The starting design is a nanobody of 113 residues, posed against an acyl carrier protein from Eggerthellaceae. The two chains are given here, each numbered straight through from its first residue rather than by an antibody scheme.

Target, acyl carrier protein: MEISTEQIKQIVENVNPSALNSDGLIEEGALDSLDIVTLVADFEEAVGASIDVSYITPENFSSIEAMAAFLKKAQGEN

Starting nanobody: DVQLQASGGGSVQAGGSLRLSCVASQNIDSFSTMGWYRQVPGSQRERVALISRYLAGYAGSVEGRFTISRDNAKNSIYLQMNNLKPEDSAVYYCRADSPGTYWGQGTQVTVSS

This is the structural model for those sequences.
Amino acid sequence: MEISTEQIKQIVENVNPSALNSDGLIEEGALDSLDIVTLVADFEEAVGASIDVSYITPENFSSIEAMAAFLKKAQGEN
Amino acid sequence: DVQLQASGGGSVQAGGSLRLSCVASQNIDSFSTMGWYRQVPGSQRERVALISRYLAGYAGSVEGRFTISRDNAKNSIYLQMNNLKPEDSAVYYCRADSPGTYWGQGTQVTVSS
């Protein structure tokens, strides 16, 4: 149910291993729209719930920490 | 077992349009992602367009020219290909992801200059 930052990191690396730098940040433009579609699907599978489309923003995909924060918020509001 | 049937390929002059269809043997809501891939001889299959329930994504080389869509009532996805270029020539494959990966048969798209 609840997803860890390590699980998020593994999912991101599986989708695009070069997108994530050593600081856990996503370089601007590193994730394309194909990657975003795949990431959202993988996150939904991992958390076992749909993610409202309003959470799909560039800010929320800017780092592992940002992804962890929006995923926690999305689960808490369900 | 999941079966995917792709159709709509053919030959067209550069600048032309084609529409690919992929019909699934089951309700497509059960798939996390569906999409279109393409392959030229000697290369790996590459992603062209992906669609989930409410998101769509495209390879940079086709963005603005191709549109992926879905029709749940017909258990189908489509790829509208406009302003086709010779480099779009390939065998196009439909793919669905759920637990497991399923591929349709290829449909040839040939764009002549």

The nanobody sits on a helix of the target that runs from S33 through E44, with the nearby loop residues I51 and I56 and the helical V53 beside it. Most of the contact comes from CDR2. Binder L50 rests against target L34 and V37, and binder L55 covers V37 and V40. The backbone of binder Y58 hydrogen-bonds to target S33. From the framework, binder R47 lies against L34 and forms a salt bridge with D35. So the target offers a greasy stripe (L34, V37, V40, A41) edged with acids (D35, E44). Structures and binding effects alike are calculated here; nothing has been measured.

The first trial is L55Q, in CDR2. The leucine it replaces covers target V37 and V40. Predicted affinity falls, and the starting design remains the incumbent. Q55 still reaches V37 and picks up I56, but it gives up V40. A likely reason is that a polar amide pays a cost when buried among valines and isoleucines, which leucine does not.

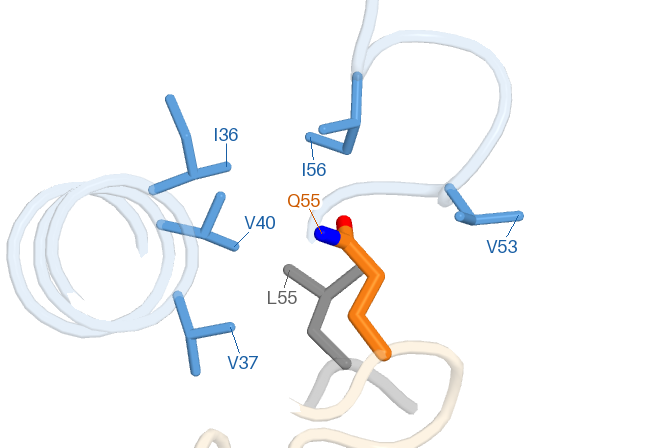
Close-up of L55Q, with the old side chain in gray, the new one in orange and target residues I36, V37, V40, V53 and I56 in blue. In every panel, a dashed line is a polar contact in that particular model; some don't hold up in repeat predictions, and the text doesn't count them.

The next trial is S52H, also in CDR2, where the small serine makes only slight contact with target V37. The variant is superior by the score and becomes the incumbent. H52 now lies against A41 and E44 and hydrogen-bonds to E44. Nearby, the R53 side chain gains a hydrogen bond to the backbone of I51, while L50 loses its contact with V37. Histidine probably helps because it is large enough to reach the helix and polar enough to pair with an acid.

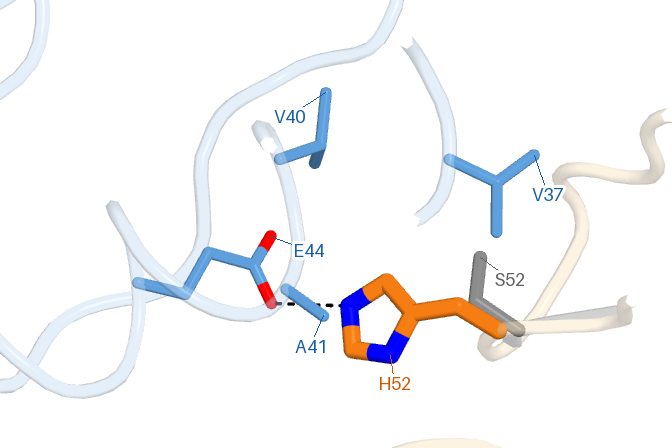
Close-up of S52H with target residues V37, V40, A41 and E44.

In CDR3, the substitution S98N replaces a serine that just grazes target E45. Predicted affinity is essentially unchanged, and the incumbent stays. N98 does form a hydrogen bond to E45, but the gain doesn't register. Perhaps the new bond merely stands in for one that E45 would otherwise make with water.

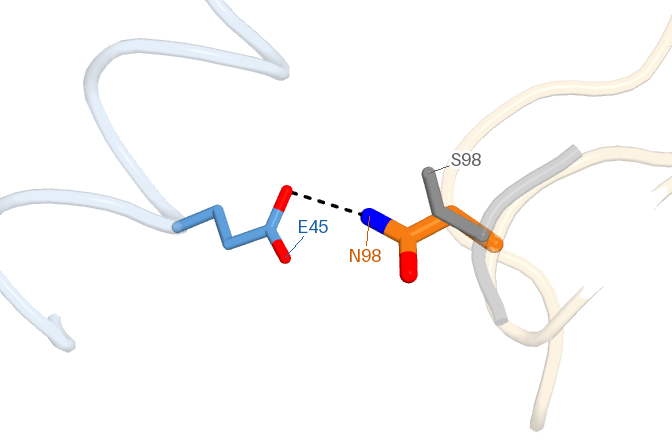
Close-up of S98N with target residue E45.

G57→I puts a branched hydrophobic side chain where CDR2 has none. The glycine lies close to target S33, L34 and V37 with only light contact. The result is a far poorer predicted binder, and it is set aside. I57 does press against all three residues, yet the whole pose shifts. R47 gains hydrogen bonds to T38 and to the backbone of L34, and T33 meets A41, but H52 loses both A41 and its bond to E44, and R53 loses its salt bridge with E44. The likely reason is bulk: the side chain seems to need space that the original pose doesn't have.

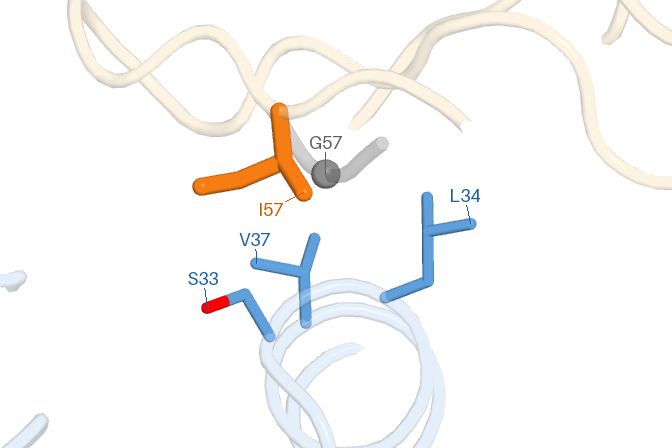
Close-up of G57I with target residues S33, L34 and V37.

Two substitutions come together in the following trial, T33L + Y54S. T33, in CDR1, touches target A41 only lightly. Y54, in CDR2, rests on V53 and hydrogen-bonds through its side chain to the backbone of I51 and V53. The pair is a better predicted binder than the incumbent and replaces it. L33 now covers T38 and A41, whereas S54 has no lasting contact with the target. A leucine against that greasy stretch is a plausible source of the gain, but the trial can't separate it from the loss of the tyrosine.

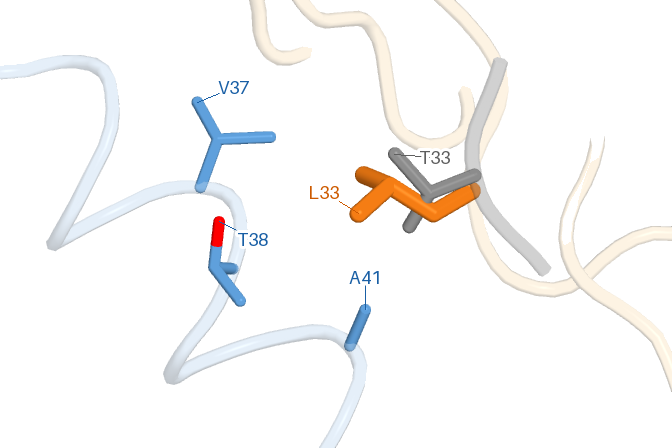
Close-up of T33L with target residues V37, T38 and A41.

The next variant carries four CDR2 substitutions, L50D + R53I + A56N + Y58D. In the incumbent, L50 rests on target L34, R53 holds a salt bridge with E44 and a hydrogen bond to the backbone of I51, A56 grazes V37, and the backbone of Y58 bonds to S33. Predicted affinity falls sharply, and the incumbent stands. The model can't place this variant reliably, so there are no new contacts to read. Adding two acids and removing an arginine should suit an acidic surface badly, though the share of each change is unknown.

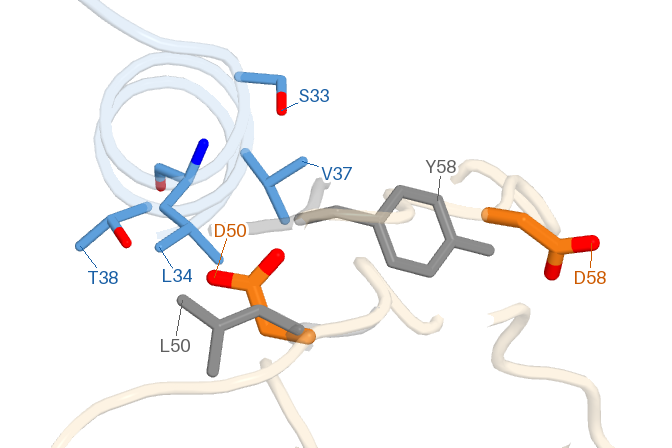
Close-up of L50D and Y58D, laid onto the earlier design's pose, with target residues S33, L34, V37 and T38.

M34→T is a CDR1 substitution at a residue with no steady contact with the target. By the score the variant is level with the incumbent, which is kept. T34 makes no steady contact either, and that absence on both sides is probably why the prediction hardly moves.

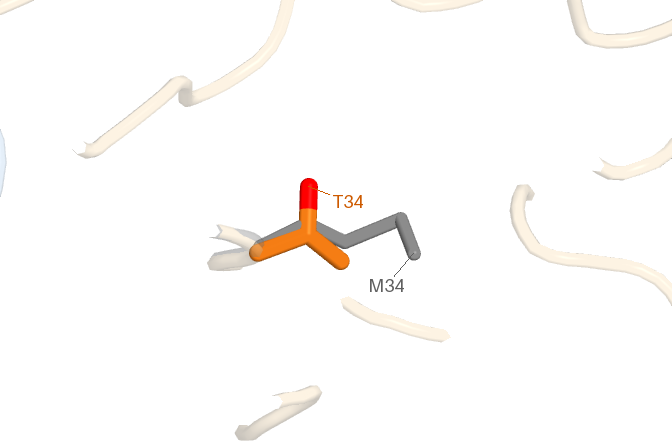
Close-up of M34T, where no target residue is close enough to be drawn.

Another CDR2 set follows, L50V + L55V + G57K + Y58L. Here L50 rests on target L34, L55 covers V37 and V40, G57 lies lightly against S33, L34 and V37, and the Y58 backbone bonds to S33. The variant is much inferior by the score, and the incumbent carries on. Again the predicted placement is too uncertain to interpret. Two leucines lose size while a long charged side chain arrives at the glycine, and either kind of change could contribute.

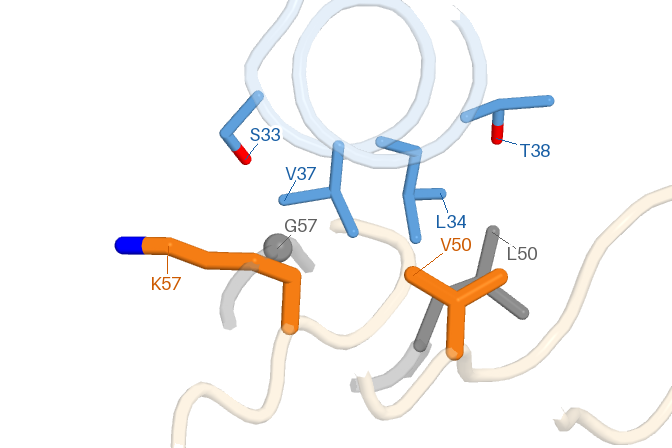
Close-up of L50V and G57K with target residues S33, L34, V37 and T38.

I51P + R53Q changes two more CDR2 positions. I51 only brushes target V37, while R53 carries the salt bridge with E44 and the hydrogen bond to the backbone of I51. This pair is a far poorer predicted binder, and neither change is kept. P51 touches V37 as lightly as before. Q53 hydrogen-bonds to E44 and to the I51 backbone and also meets V53, so what is missing is the charge pairing. R47 gains a bond to T38, and L55 trades V40 for I56. Losing the positive charge opposite E44 is one likely cost; the proline may add its own by stiffening the backbone.

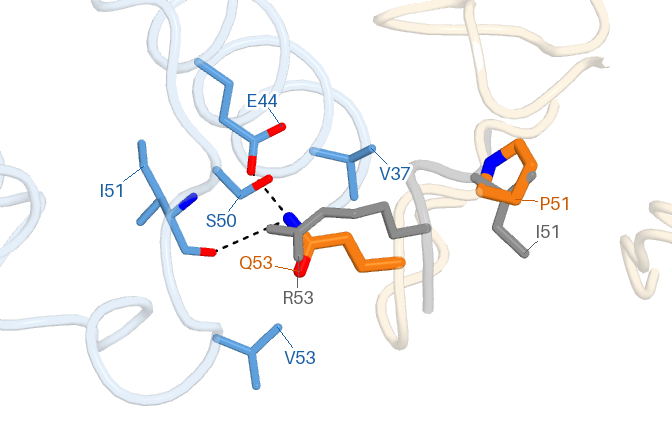
Close-up of R53Q and I51P with target residues V37, E44, S50, I51 and V53.

The next trial joins four substitutions across three loops, L33V + A56K + A59E + P99R. L33 covers target T38 and A41, A56 grazes V37, A59 grazes L34, and P99 has no steady contact. Predicted affinity rises, and this variant becomes the incumbent. V33 now rests on V37, and L50 regains V37 as well. K56 lightly touches S33 and V37, E59 is still only near L34, and R99 remains free of the target. H52 no longer lies against E44, though its hydrogen bond there persists. Fuller cover of V37 may explain part of the gain, but the four changes can't be told apart.

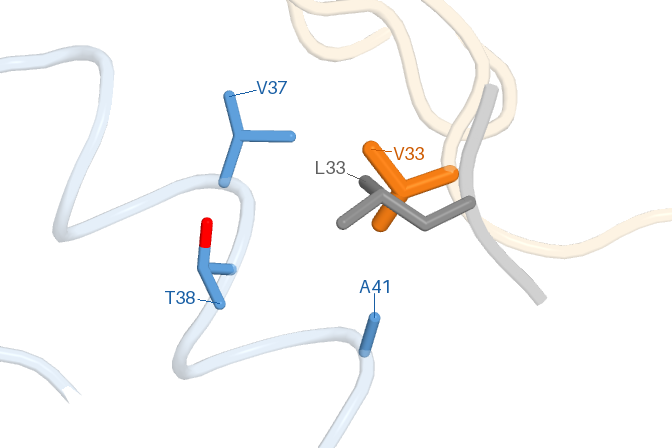
Close-up of L33V with target residues V37, T38 and A41.

G57→L returns to the CDR2 glycine that lies lightly against target S33, L34 and V37. The variant is far inferior by the score, and the incumbent is unchanged. No trustworthy pose comes out, so the contacts can't explain the drop. Size is the natural suspect, as it was for isoleucine at this position.

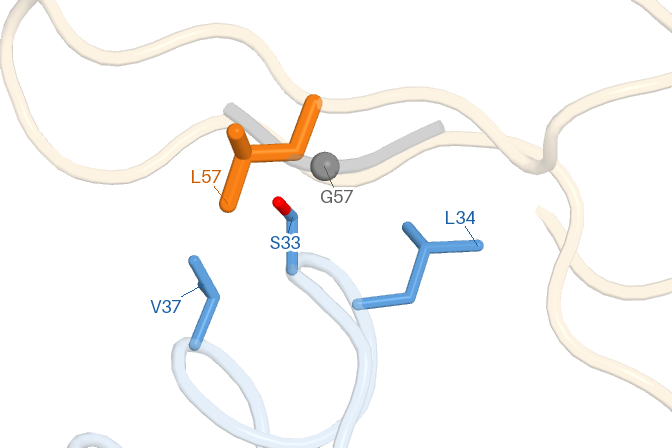
Close-up of G57L with target residues S33, L34 and V37.

L55→G strips the side chain from the CDR2 residue that covers target V37 and V40. Predicted affinity drops steeply, and L55 is retained. G55 only skims V37. H52 moves onto V37 and R53 finds a hydrogen bond to S50, but V33 and L50 both lose V37. The simplest reading is that a hydrophobic side chain is needed here and glycine supplies none.

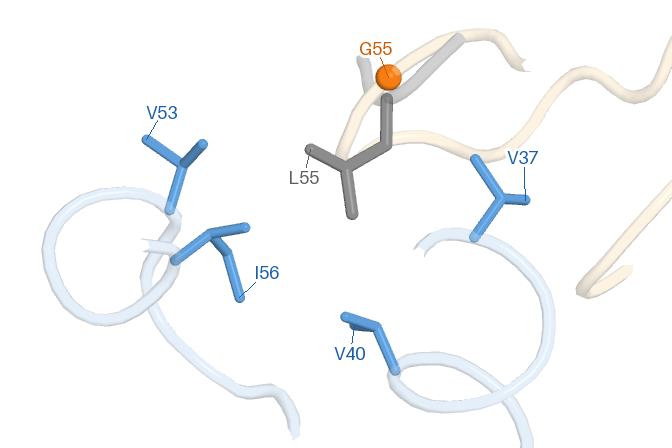
Close-up of L55G with target residues V37, V40, V53 and I56.

The pair L50W + Y58T alters two CDR2 residues near the start of the helix. L50 rests on target L34 and V37, and the backbone of Y58 bonds to S33. The outcome is a much poorer predicted binder, and the incumbent holds. The variant has no dependable placement. Tryptophan is far larger than leucine and may not fit, but the change at 58 came with it and could share the blame.

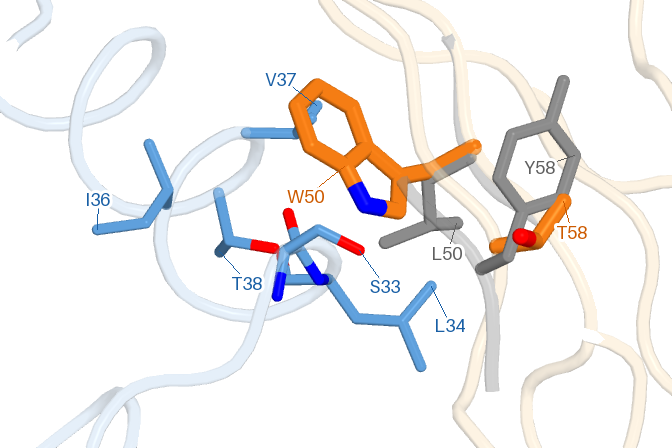
Close-up of L50W and Y58T, laid onto the earlier design's pose, with target residues S33, L34, I36, V37 and T38.

Four substitutions make up the next variant, V33E + L50V + L55F + E59I. V33 rests on target V37, L50 on L34 and V37, and L55 on V37 and V40, while E59 is only near L34. Taken together they lower the predicted affinity, and none is carried forward. Contacts are not scarce: F55 spans V37, V40, V53 and I56, V50 keeps both of leucine's partners, and E33 hydrogen-bonds to T38 and lies against it. I59 still just brushes L34, R47 gains a bond to T38, and R53 now lies against E44. An acid at 33, facing a target with acids of its own, is a plausible weakness, but the trial doesn't isolate it.

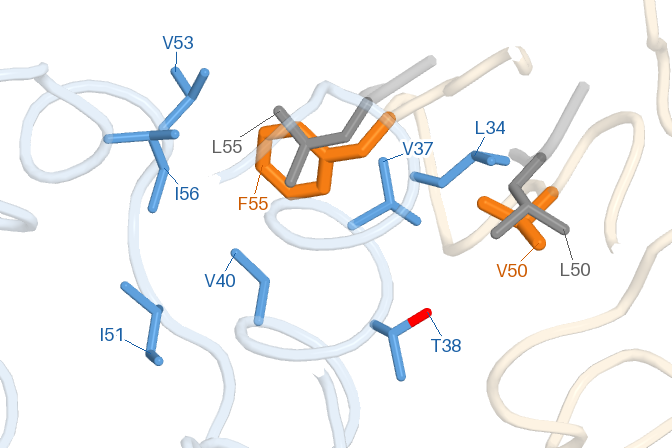
Close-up of L55F and L50V with target residues L34, V37, T38, V40, I51, V53 and I56.

L55→Y places an aromatic ring with a hydroxyl where leucine covers target V37 and V40. The variant is a poorer predicted binder than the incumbent, which remains. Y55 reaches V40, V53 and I56 and hydrogen-bonds to the backbone of I51, but it leaves V37, and V33 and L50 lose V37 too. The larger, more polar side chain seems to trade away the hydrophobic cover of V37.

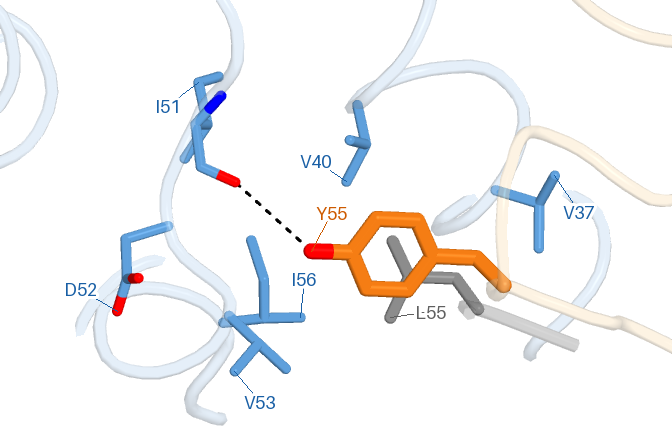
Close-up of L55Y with target residues V37, V40, I51, D52, V53 and I56.

L55→I keeps the same position, and the leucine's contacts with target V37 and V40 are again the ones at stake. The two designs come out about equal, so the incumbent is not displaced. I55 holds V37 and V40 and adds V53. Isoleucine is as hydrophobic as leucine and similar in size, which probably accounts for the tie.

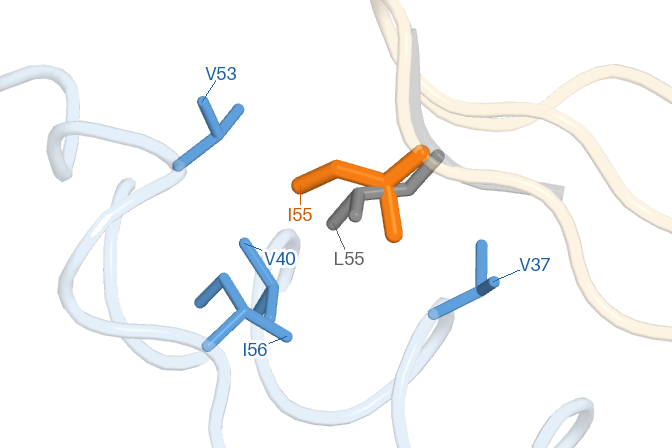
Close-up of L55I with target residues V37, V40, V53 and I56.

The best design overall is therefore the one that brought in V33, K56, E59 and R99, on top of the earlier H52 and S54. It is a far better predicted binder than the starting nanobody, and its modelled interface is confident.

Best nanobody: DVQLQASGGGSVQAGGSLRLSCVASQNIDSFSVMGWYRQVPGSQRERVALIHRSLKGYEGSVEGRFTISRDNAKNSIYLQMNNLKPEDSAVYYCRADSRGTYWGQGTQVTVSS

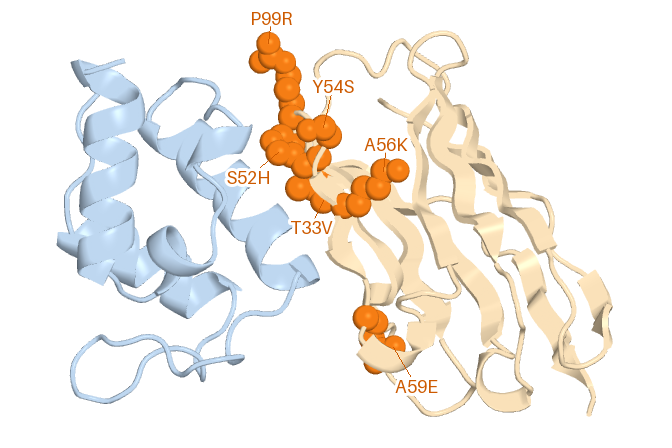
The whole final complex, with the target in pale blue, the binder in pale orange and the side chains that differ from the start as orange spheres.

What the predictions favor on this target is a compact hydrophobic patch against L34, V37 and V40, framed by side chains that answer the acids. Binder position 55 is the best tested. It wants a mid-sized aliphatic residue, leucine or isoleucine; glutamine, tyrosine and glycine each lose on their own, and valine and phenylalanine appear only in losing combinations. Position 57 wants glycine, since isoleucine and leucine are each far worse alone and lysine sits in a failed set.

Histidine at 52 is favored by a trial of its own, with E44 as its partner. Arginine at 53 also answers E44, and both variants that remove it fare far worse, though always alongside other changes. R47 pairs with D35 throughout and is never varied. Leucine looks right at 50: aspartate, valine and tryptophan all sit in losing variants, but none was tried alone. At 33, leucine and then valine arrive in improving sets and glutamate in a losing one, which points to a hydrophobic residue without proving it. Y58 contributes through its backbone, and its side chain is never tested separately.

Positions 34 and 98 tolerate the changes tried, and the parts played by S54, K56, E59 and R99 remain unresolved. The things to avoid are bulk at 57, polar or missing side chains at 55 and, more tentatively, new acids facing this acidic helix. Extra contacts are no guarantee either: I57 and Y55 both gain some and still score worse.